# Reading a nanobody interface, replacement by replacement

The target is a bacterial protein of the DUF4936 family, and the binder is a nanobody (VHH).

Target sequence: MNIYHVWCNLKESRRDLEFAENVRALMEFLVKSGDMSAWRLTRRKLGFGPNELGEFHITMEFPSLVELEKTFGDMARRSGELEELHRKVFVMVTDFRSGLSRDFPDKERSG

Starting nanobody: QVQLVESGGGLVQPGRSLRLSCAASGYIFSPLLMAWYRQAPGKQRELVASISLLGTTTYADSVKGRFTISRDNGKNTVYLQMNSLKPEDTAVYYCNVDPFGYWGQGTQVTVSS

Backbone model:
């Protein structure tokens, strides 16, 4: 599984529930398209975590890089409902960081 | 915060070339997708070209064979080499990265005799 990560803070912390709903709406749209298999939104607990990462963490799971690149390409085309859903999330955030990871060990190396 | 700074635009004659640059700051690692868009007066912003971290490229049909997108992951910078420019390429050019919620000021490209 390929996992795309986002860490961010909110520009306005009081809008945390609105952010969560906007994230859910975007992620459920992407799951319904069939390219993204799962997602999760978490918030820092008890203040534990690296200071350079934001308190909100989003994960997006893709079965292969093909699905991941298709999903990001669709967002880049800036069309339709997806553009508005994406905009509603990312106008709310600051301190954005991202990363890409995969399941380990690699399946082909485990036998 | 993510900041995007476009440069390299200008006024050129048809058939000439320009090279656009865009630096994306605020990432610890290279962005997964970098792209160029353009917006002509009175028109919607359109995707011109994109390039993934893996080097996979896409181009709008109107620019295929004339424009080449490339990236320097060490500098988080994307380039657009624009050859054989035509008057219809006149627009403000913007870059963008994954994920995004805002645009820079862009760089004007004007192709006129």
């Amino acid at each position: 599984m390929n996992i795309y990560h986002v860490w961010c803070n909110l520009k306005e912390s009081r809008r945390d529930l609105e952010f969560a709903e906007n994230v859910r709406a975007l992620m459920e749209f992407l799951v319904k398209s069939g390219d993204m298999s799962a997602w999760r939104l978490t918030r820092r607990k008890l203040g534990f975590g690296p200071n350079e990462l934001g308190e909100f963490h989003i994960t997006m799971e893709f079965p292969s890089l093909v699905e991941l690149e298709k999903t990001f390409g669709d967002m880049a085309r800036r069309s339709g409902e997806l553009e508005e859903l994406h905009r509603k999330v990312f106008v709310m955030v600051t301190d954005f960081r991202s990363g890409l990871s995969r399941d380990f060990p690699d399946k082909e190396r485990s036998g | 915060q993510v900041q995007l700074v476009e440069s390299g635009g200008g006024l050129v004659q048809p058939g000439r070339s320009l090279r656009l640059s865009c630096a994306a700051s605020g990432y610890i690692f290279s962005p997964l997708l970098m792209a160029w868009y353009r917006q002509a007066p009175g028109k919607q912003r359109e995707l011109v070209a994109s390039i993934s971290l893996l080097g996979t490229t896409t181009y709008a049909d109107s620019v295929k064979g004339r424009f080449t997108i490339s990236r320097d992951n060490g500098k988080n910078t994307v380039y657009l080499q624009m050859n054989s420019l035509k008057p219809e390429d006149t627009a403000v050019y913007y870059c963008n990265v994954d994920p995004f919620g805002y645009w820079g000021q862009g760089t004007q490209v004007t192709v006129s005799s």

Every structure and every effect on binding here is a model's prediction, presumably reasonable but never measured. Residues are numbered sequentially along each chain, not by an antibody scheme.

The starting design sits mainly against target helices. From CDR1, Leu32 rests on target Tyr4, Leu68 and Phe72, and Leu33 also meets Phe72. From CDR2, Ser52 and Thr56 hydrogen-bond to target Glu69, while Leu54 covers target Leu65. In CDR3, Phe100 lies against target Met75 and His86, bonding to the latter through its backbone, and Asn96 hydrogen-bonds to target Arg78.

The framework takes part too. Tyr37 meets target Ala76 and Arg78, Trp103 leans on that same arginine, and Gln1 hydrogen-bonds to target Thr94 and Asp95.

Each mutant is made from, and compared with, the best design so far, called the parent. Replacements are always in the binder.

## 1. Phe29Leu and Ser52Asn

With Phe29Leu and Ser52Asn in place, predicted binding is weaker than for the parent. Phe29 only grazes target Ser98, whereas Ser52 hydrogen-bonds to target Glu69. The longer asparagine may suit that bond poorly, but the mutant cannot be placed reliably, and either replacement could be responsible. Neither is kept.

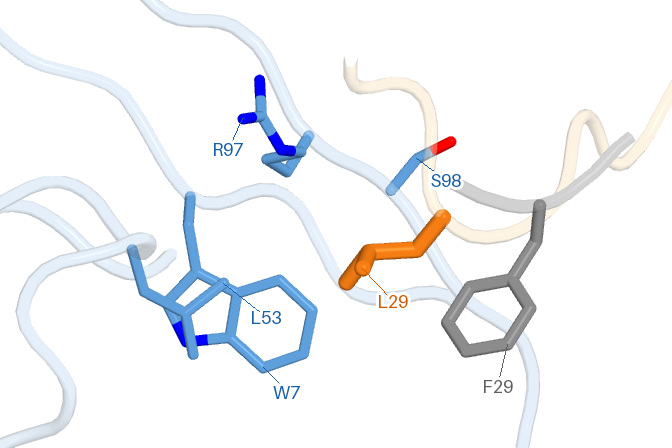
Phe29Leu near target Arg97 and Ser98, with the old side chain in gray, the new one in orange and target residues in blue. In every panel, a dashed line is a polar contact in that particular model; the discussion ignores those that don't recur across predictions.

## 2. Phe100Gln

Next is Phe100Gln, and computed affinity worsens. The parent's ring lies against target Met75 and His86, while the mutant has no dependable position on the target. A flexible, polar amide is probably a poor substitute for a broad nonpolar surface here. The parent stays.

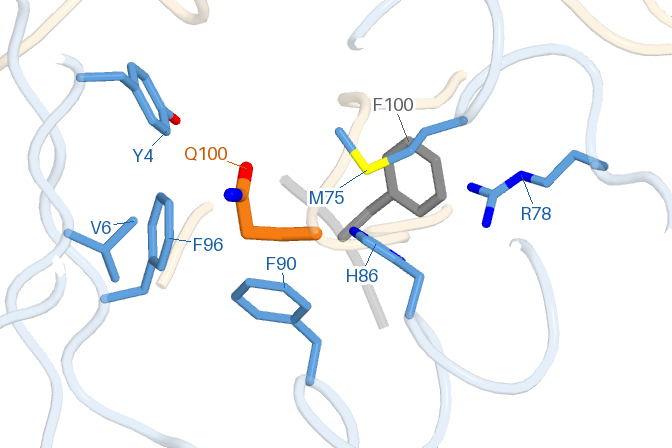
Phe100Gln laid onto the parent's pose, near target Met75, His86, Phe90 and Phe96.

## 3. Leu32Trp

Within the binder, Leu32Trp increases predicted affinity. Leucine touches target Tyr4, Leu68 and Phe72. Tryptophan gives up Tyr4, keeps the others and extends to target Leu65, Glu69 and Leu100, suggesting that its large indole fills this mostly hydrophobic patch more completely.

Elsewhere, binder Tyr37 gains a hydrogen bond to target Arg78 and binder Thr56 settles against Glu69, although binder Phe100 loses its packing on target His86. This mutant becomes the parent.

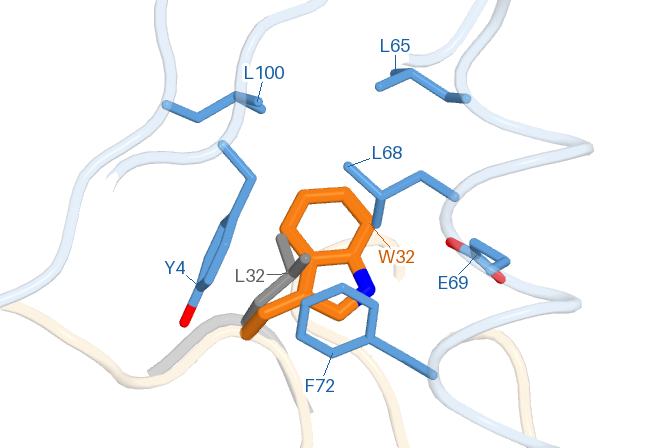
Leu32Trp among target Tyr4, Leu65, Leu68, Glu69, Phe72 and Leu100.

## 4. Trp32Ile and Ser52Asn

The mutant carrying Trp32Ile and Ser52Asn is expected to bind far more weakly than the parent. It removes the indole from the patch around target Leu68 and Phe72 and also alters a hydrogen-bond partner of target Glu69. No trustworthy arrangement emerges, so this pair alone cannot show which matters more. Both are discarded.

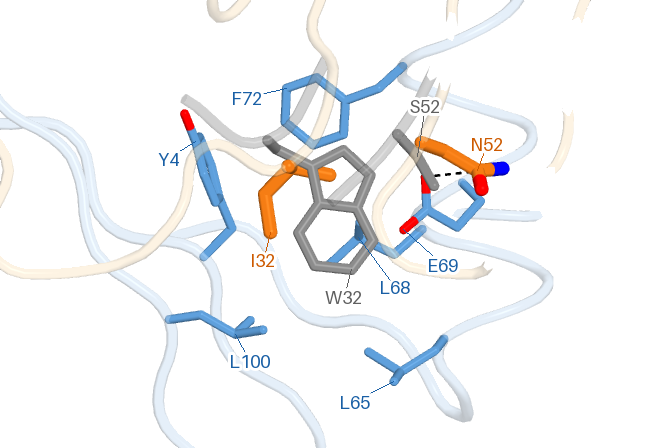
Trp32Ile and Ser52Asn with target Leu68, Glu69 and Phe72.

## 5. Pro99Ile and Phe100Met

With Pro99Ile and Phe100Met, modelled binding is stronger than for the parent. There, Pro99 lies on target Phe90 and Phe96, and Phe100 by now only brushes target Arg78.

In the mutant, the two positions roughly trade places. Ile99 contacts target Phe72, Met75, Ala76 and His86, with a backbone hydrogen bond to His86. Met100 takes over target Phe96 and bonds through its backbone to Arg78. Binder Tyr27 also gains a hydrogen bond to target Ser98. Removing proline may let the loop seat its nonpolar side chains better, but the credit belongs to the pair. Both carry forward.

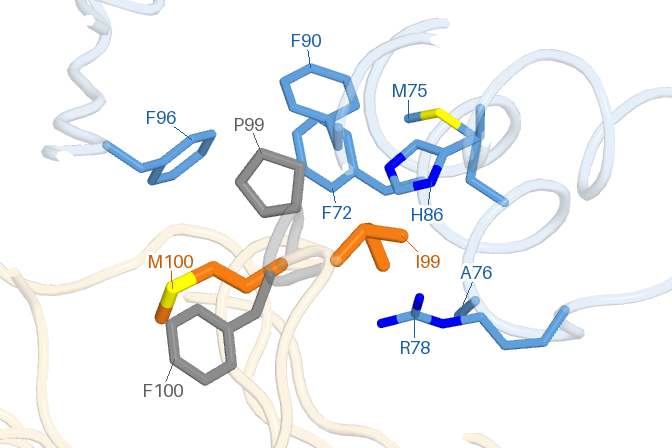
Pro99Ile and Phe100Met with target Met75, Arg78, His86, Phe90 and Phe96.

## 6. Gly101Pro

For Gly101Pro, predicted affinity improves. Glycine, lacking a side chain, hardly reaches target Phe90, whereas the proline ring rests on target Phe90 and Val91. Added hydrophobic contact, and perhaps a stiffer loop, seem to outweigh what is lost: the hydrogen bonds just gained by binder Tyr27 and Ile99, and the contact of Trp32 with target Leu65. Pro101 joins the parent.

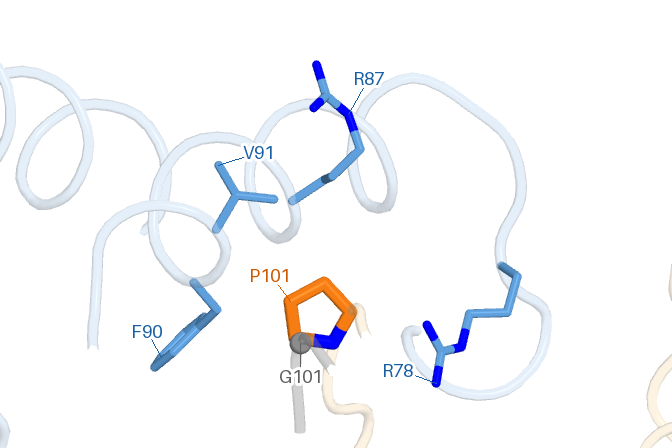
Gly101Pro beside target Arg87, Phe90 and Val91.

## 7. Phe29Val and Leu33Phe

Together, Phe29Val and Leu33Phe leave computed affinity essentially unchanged. Phe29 has no lasting contact, and Val29 merely skims target Ser98. Phe33 keeps leucine's contact with target Phe72 and adds target Ala76, yet touching more of the target brings the pair no evident benefit. The parent is retained.

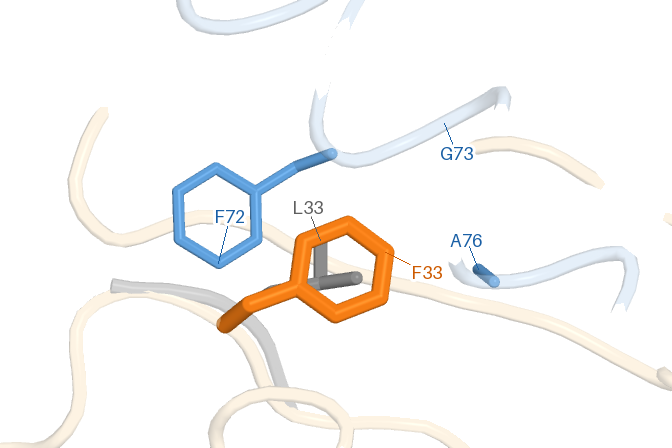
Leu33Phe beside target Phe72, Gly73 and Ala76.

## 8. Trp32Ile

Carrying Trp32Ile alone, the binder is predicted to bind far more weakly than the parent. Isoleucine still meets target Leu68 and Phe72 and picks up target Tyr4, but lets go of target Glu69 and Leu100. Binder Ser52 and Leu54 make new contacts with Glu69, while binder Thr56 and Leu47 lose packing.

This mutant isolates position 32. Hydrophobicity alone appears insufficient, and the indole's size and flat shape probably matter. Trp32 stays.

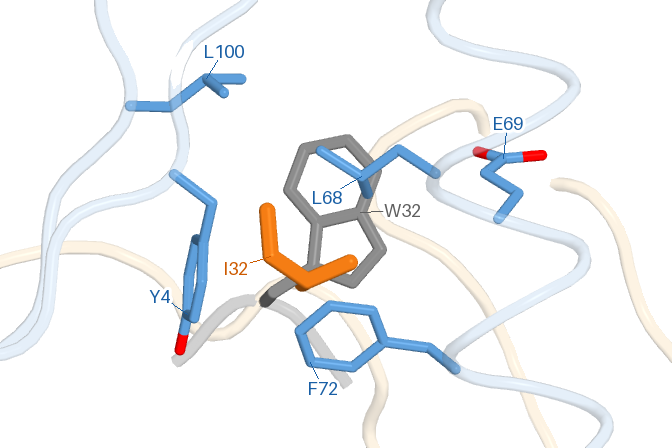
Trp32Ile among target Tyr4, Leu68, Glu69, Phe72 and Leu100.

## 9. Leu33Ile and Asp98Ser

With Leu33Ile and Asp98Ser in place, predicted binding is stronger than for the parent. The contacts do not explain why. Position 33 still touches target Phe72 and position 98 still touches target Phe96, while binder Leu47 parts from target Ala76 and binder Ile99 from Phe72. Removing a charge beside an aromatic ring could lower the cost of shedding water, but neither replacement is tested alone. Both are adopted.

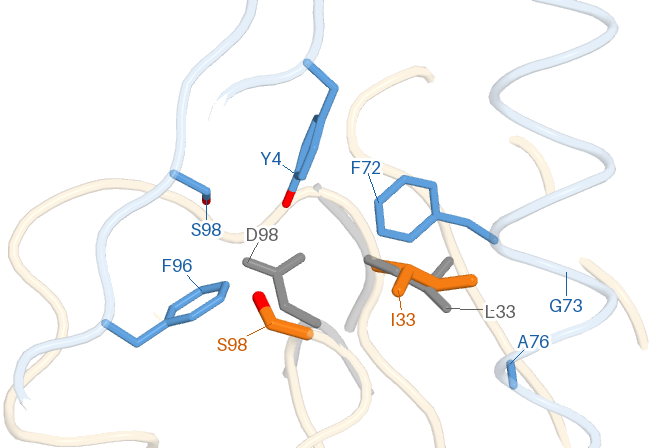
Asp98Ser and Leu33Ile with target Phe72, Ala76 and Phe96.

## 10. Ile28Thr and Ser30Ile

Next come Ile28Thr and Ser30Ile, and expected affinity holds about level. Threonine's hydroxyl turns a packing contact with target Arg97 into a hydrogen bond. Ser30 has no regular partner, and Ile30 scarcely reaches target Ser98. Binder Phe29 and Leu47 also gain contacts, with target Phe96 and Ala76 respectively. The new bond may simply replace one to water, for little net gain. The parent stands.

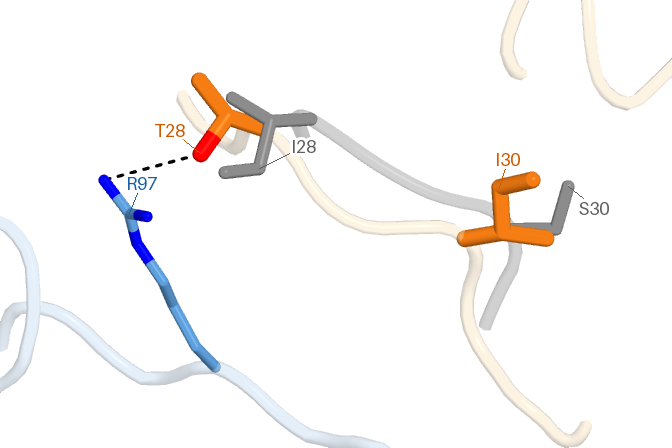
Ile28Thr and Ser30Ile with target Arg97.

## 11. Ser98Gly and Ile99Ser

In the binder, Ser98Gly and Ile99Ser sharply decrease modelled affinity. The parent's Ser98 touches target Phe96, and its Ile99 nestles among target Met75, Ala76, Arg78 and His86. The mutant finds no convincing placement. A small polar serine would plausibly leave the isoleucine's site underfilled, and glycine may loosen the loop. Neither goes forward.

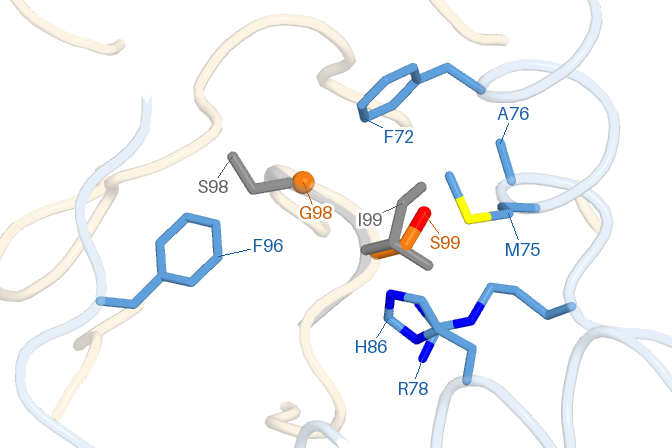
Ile99Ser and Ser98Gly laid onto the parent's pose, near target Met75, Ala76, His86 and Phe96.

## 12. Trp32Ile and Ile33Leu

The mutant with Trp32Ile and Ile33Leu is computed to bind far more weakly than the parent. Position 33 meets target Phe72 either way. Ile32 touches target Tyr4, Leu68, Phe72 and Leu100, but lacks the packing and hydrogen bond that this parent's Trp32 makes with target Glu69.

Binder Ser52 and Leu54 again close in on Glu69, apparently without compensating. Since the Leu100 contact survives this time, indole bulk and contact with Glu69 are the likelier common thread with mutant 8. The parent is unchanged.

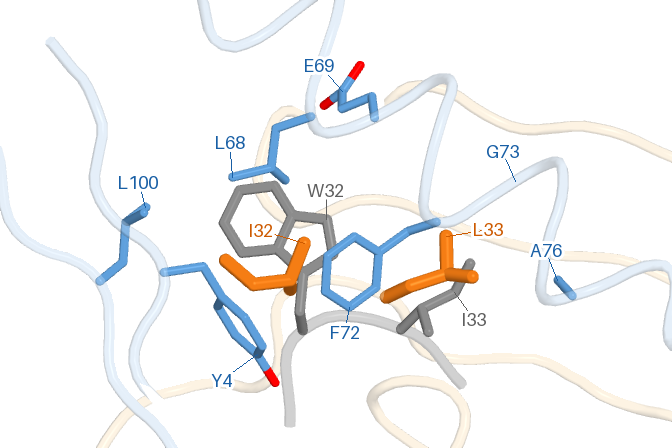
Trp32Ile and Ile33Leu with target Tyr4, Leu68, Glu69, Phe72 and Leu100.

## 13. Tyr27Phe and Pro101Glu

With Tyr27Phe and Pro101Glu, predicted binding is far weaker than for the parent. Tyr27 rests on target Phe96 and Pro101 on target Phe90 and Val91, but the mutant's position is too uncertain to compare contacts. Phenylalanine preserves the aromatic ring, whereas glutamate would bring a charge to a nonpolar patch. That makes glutamate the likelier cause, though unproven. Both are dropped.

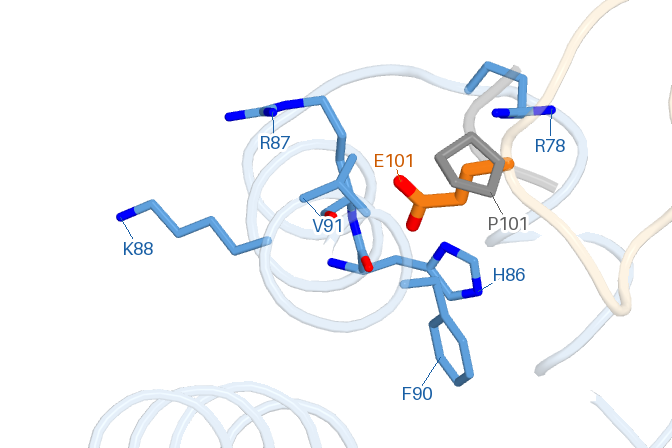
Pro101Glu laid onto the parent's pose, near target Arg87, Phe90 and Val91.

## 14. Ile28Thr and Phe29Gly

For Ile28Thr with Phe29Gly, computed affinity improves. The contacts offer no explanation: position 28 lies against target Arg97 before and after, and neither residue at 29 engages the target steadily. Ile28Thr brings no net gain in mutant 10, so glycine may help CDR1 adopt a favorable shape, but it is never tried alone. The pair enters the parent.

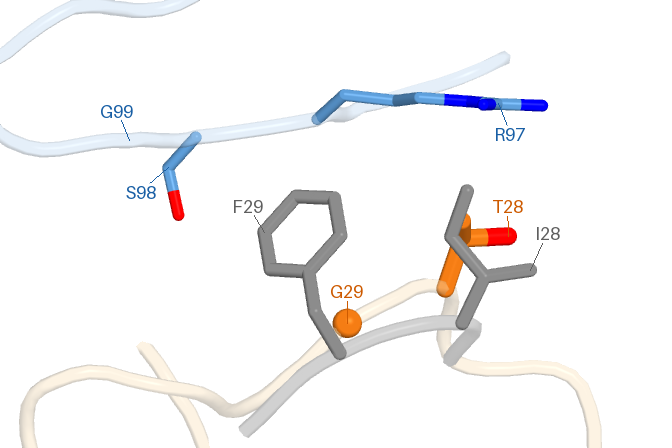
Ile28Thr and Phe29Gly beside target Arg97, Ser98 and Gly99.

## 15. Ile33Phe

On its own, Ile33Phe decreases the binder's predicted affinity. The ring keeps target Phe72 and adds target Ala76. Meanwhile binder Ile99 regains Phe72, and binder Leu47 loses target Arg77. The contacts give no clear cause, but together with mutant 7, the result suggests that extra bulk here offers no advantage. Ile33 remains.

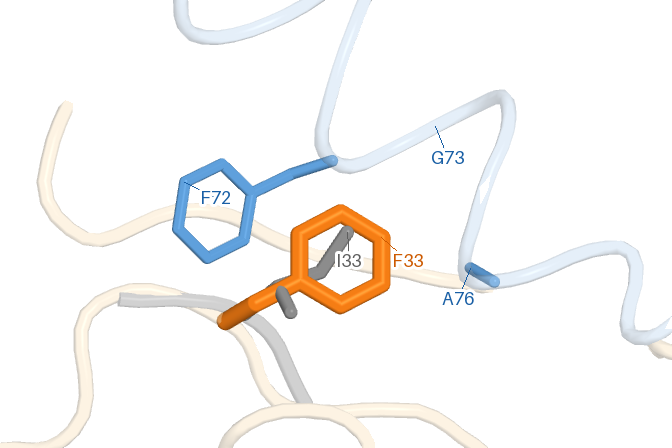
Ile33Phe beside target Phe72, Gly73 and Ala76.

## 16. Ser52Asp and Ile99Leu

Given Ser52Asp and Ile99Leu, the binder is expected to bind far more weakly than the parent, and no reliable complex emerges. Aspartate would put a negative charge where serine hydrogen-bonds to target Glu69, inviting repulsion. Leucine branches differently from isoleucine and might fit less well among target Met75, Ala76, Arg78 and His86. The effects cannot be separated, and neither replacement is kept.

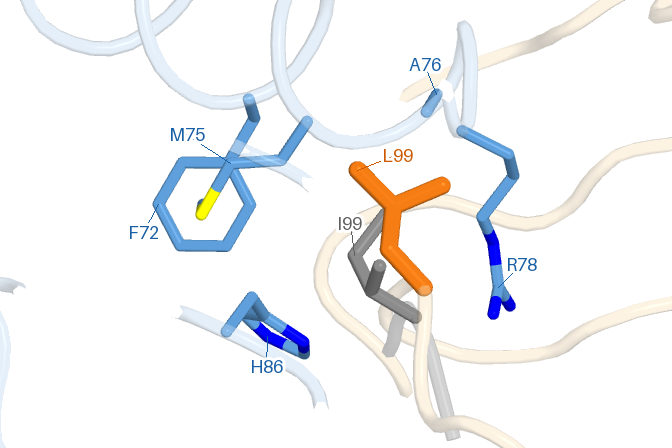
Ile99Leu laid onto the parent's pose, among target Met75, Ala76, Arg78 and His86.

## 17. Met100Glu and Pro101Val

With Met100Glu and Pro101Val in place, modelled binding is far weaker than for the parent. Glu100 lies against target Arg78 and forms a salt bridge with it, but loses methionine's backbone bond to Arg78 and its contact with target Phe96. It also sits near the like charge of target Glu83. Val101 keeps target Phe90 and exchanges target Val91 for Phe96, while binder Tyr27 and Ile99 lose packing.

The salt bridge probably cannot repay some combination of repulsion, lost nonpolar contact and lost proline rigidity. The parent stays.

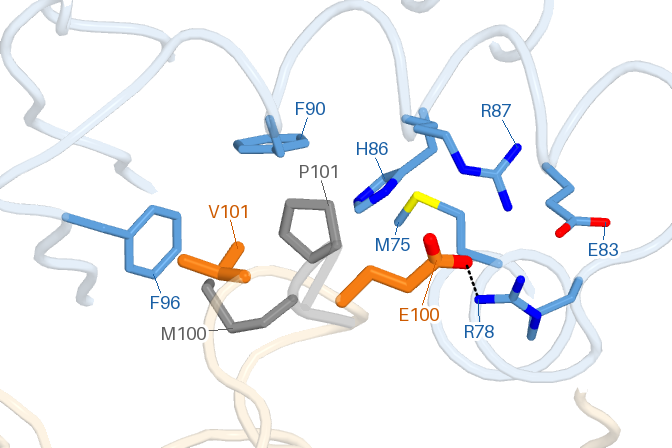
Met100Glu and Pro101Val with target Arg78, Glu83, Phe90 and Phe96.

## The best design

Mutant 14 is the best overall: QVQLVESGGGLVQPGRSLRLSCAASGYTGSPWIMAWYRQAPGKQRELVASISLLGTTTYADSVKGRFTISRDNGKNTVYLQMNSLKPEDTAVYYCNVSIMPYWGQGTQVTVSS

It carries Ile28Thr, Phe29Gly, Leu32Trp and Leu33Ile in CDR1, and Asp98Ser, Pro99Ile, Phe100Met and Gly101Pro in CDR3. Its predicted binding is far better than that of the starting design, and its interface is modelled with confidence.

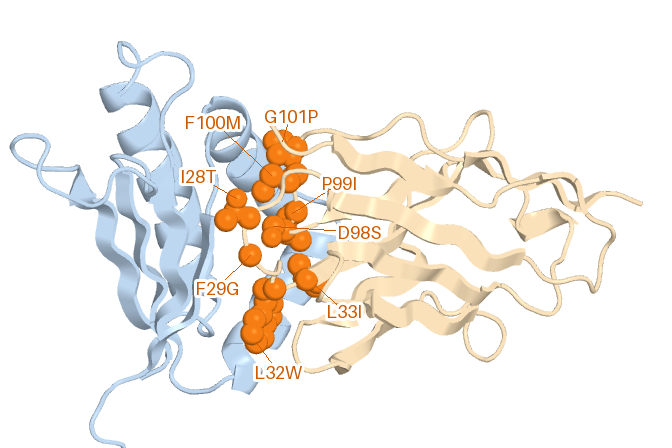
The whole final complex, with the target pale blue, the binder pale orange and side chains that differ from the start as orange spheres.

## What this target wants from a binder

The predictions favor well-fitted hydrophobic side chains in CDR1 and CDR3. The clearest case is tryptophan at binder position 32, which covers target Leu68, Phe72 and Leu100 and can hydrogen-bond to target Glu69. Proline at 101, against target Phe90 and Val91, also has support from a single replacement.

Paired replacements favor Ile99 against target Met75, Ala76 and His86, with Met100 and a small, neutral Ser98 against target Phe96. They also favor Ile33 on target Phe72, and Thr28 with Gly29 for reasons the contacts leave open.

Polar contacts accompany this packing in both the starting and final designs. Binder Ser52 and Thr56 bond to target Glu69, and binder Tyr37 and Asn96 to target Ala76 or Arg78. These neutral partners look worth preserving, although only Ser52 is varied, and never alone.

The predictions argue against shrinking Trp32 or enlarging Ile33 to phenylalanine. Less directly, they disfavor asparagine or aspartate at 52, serine or leucine at 99, and glutamate at 100 or 101. An added contact, even a salt bridge, appears to help only when the surrounding fit and charges suit it.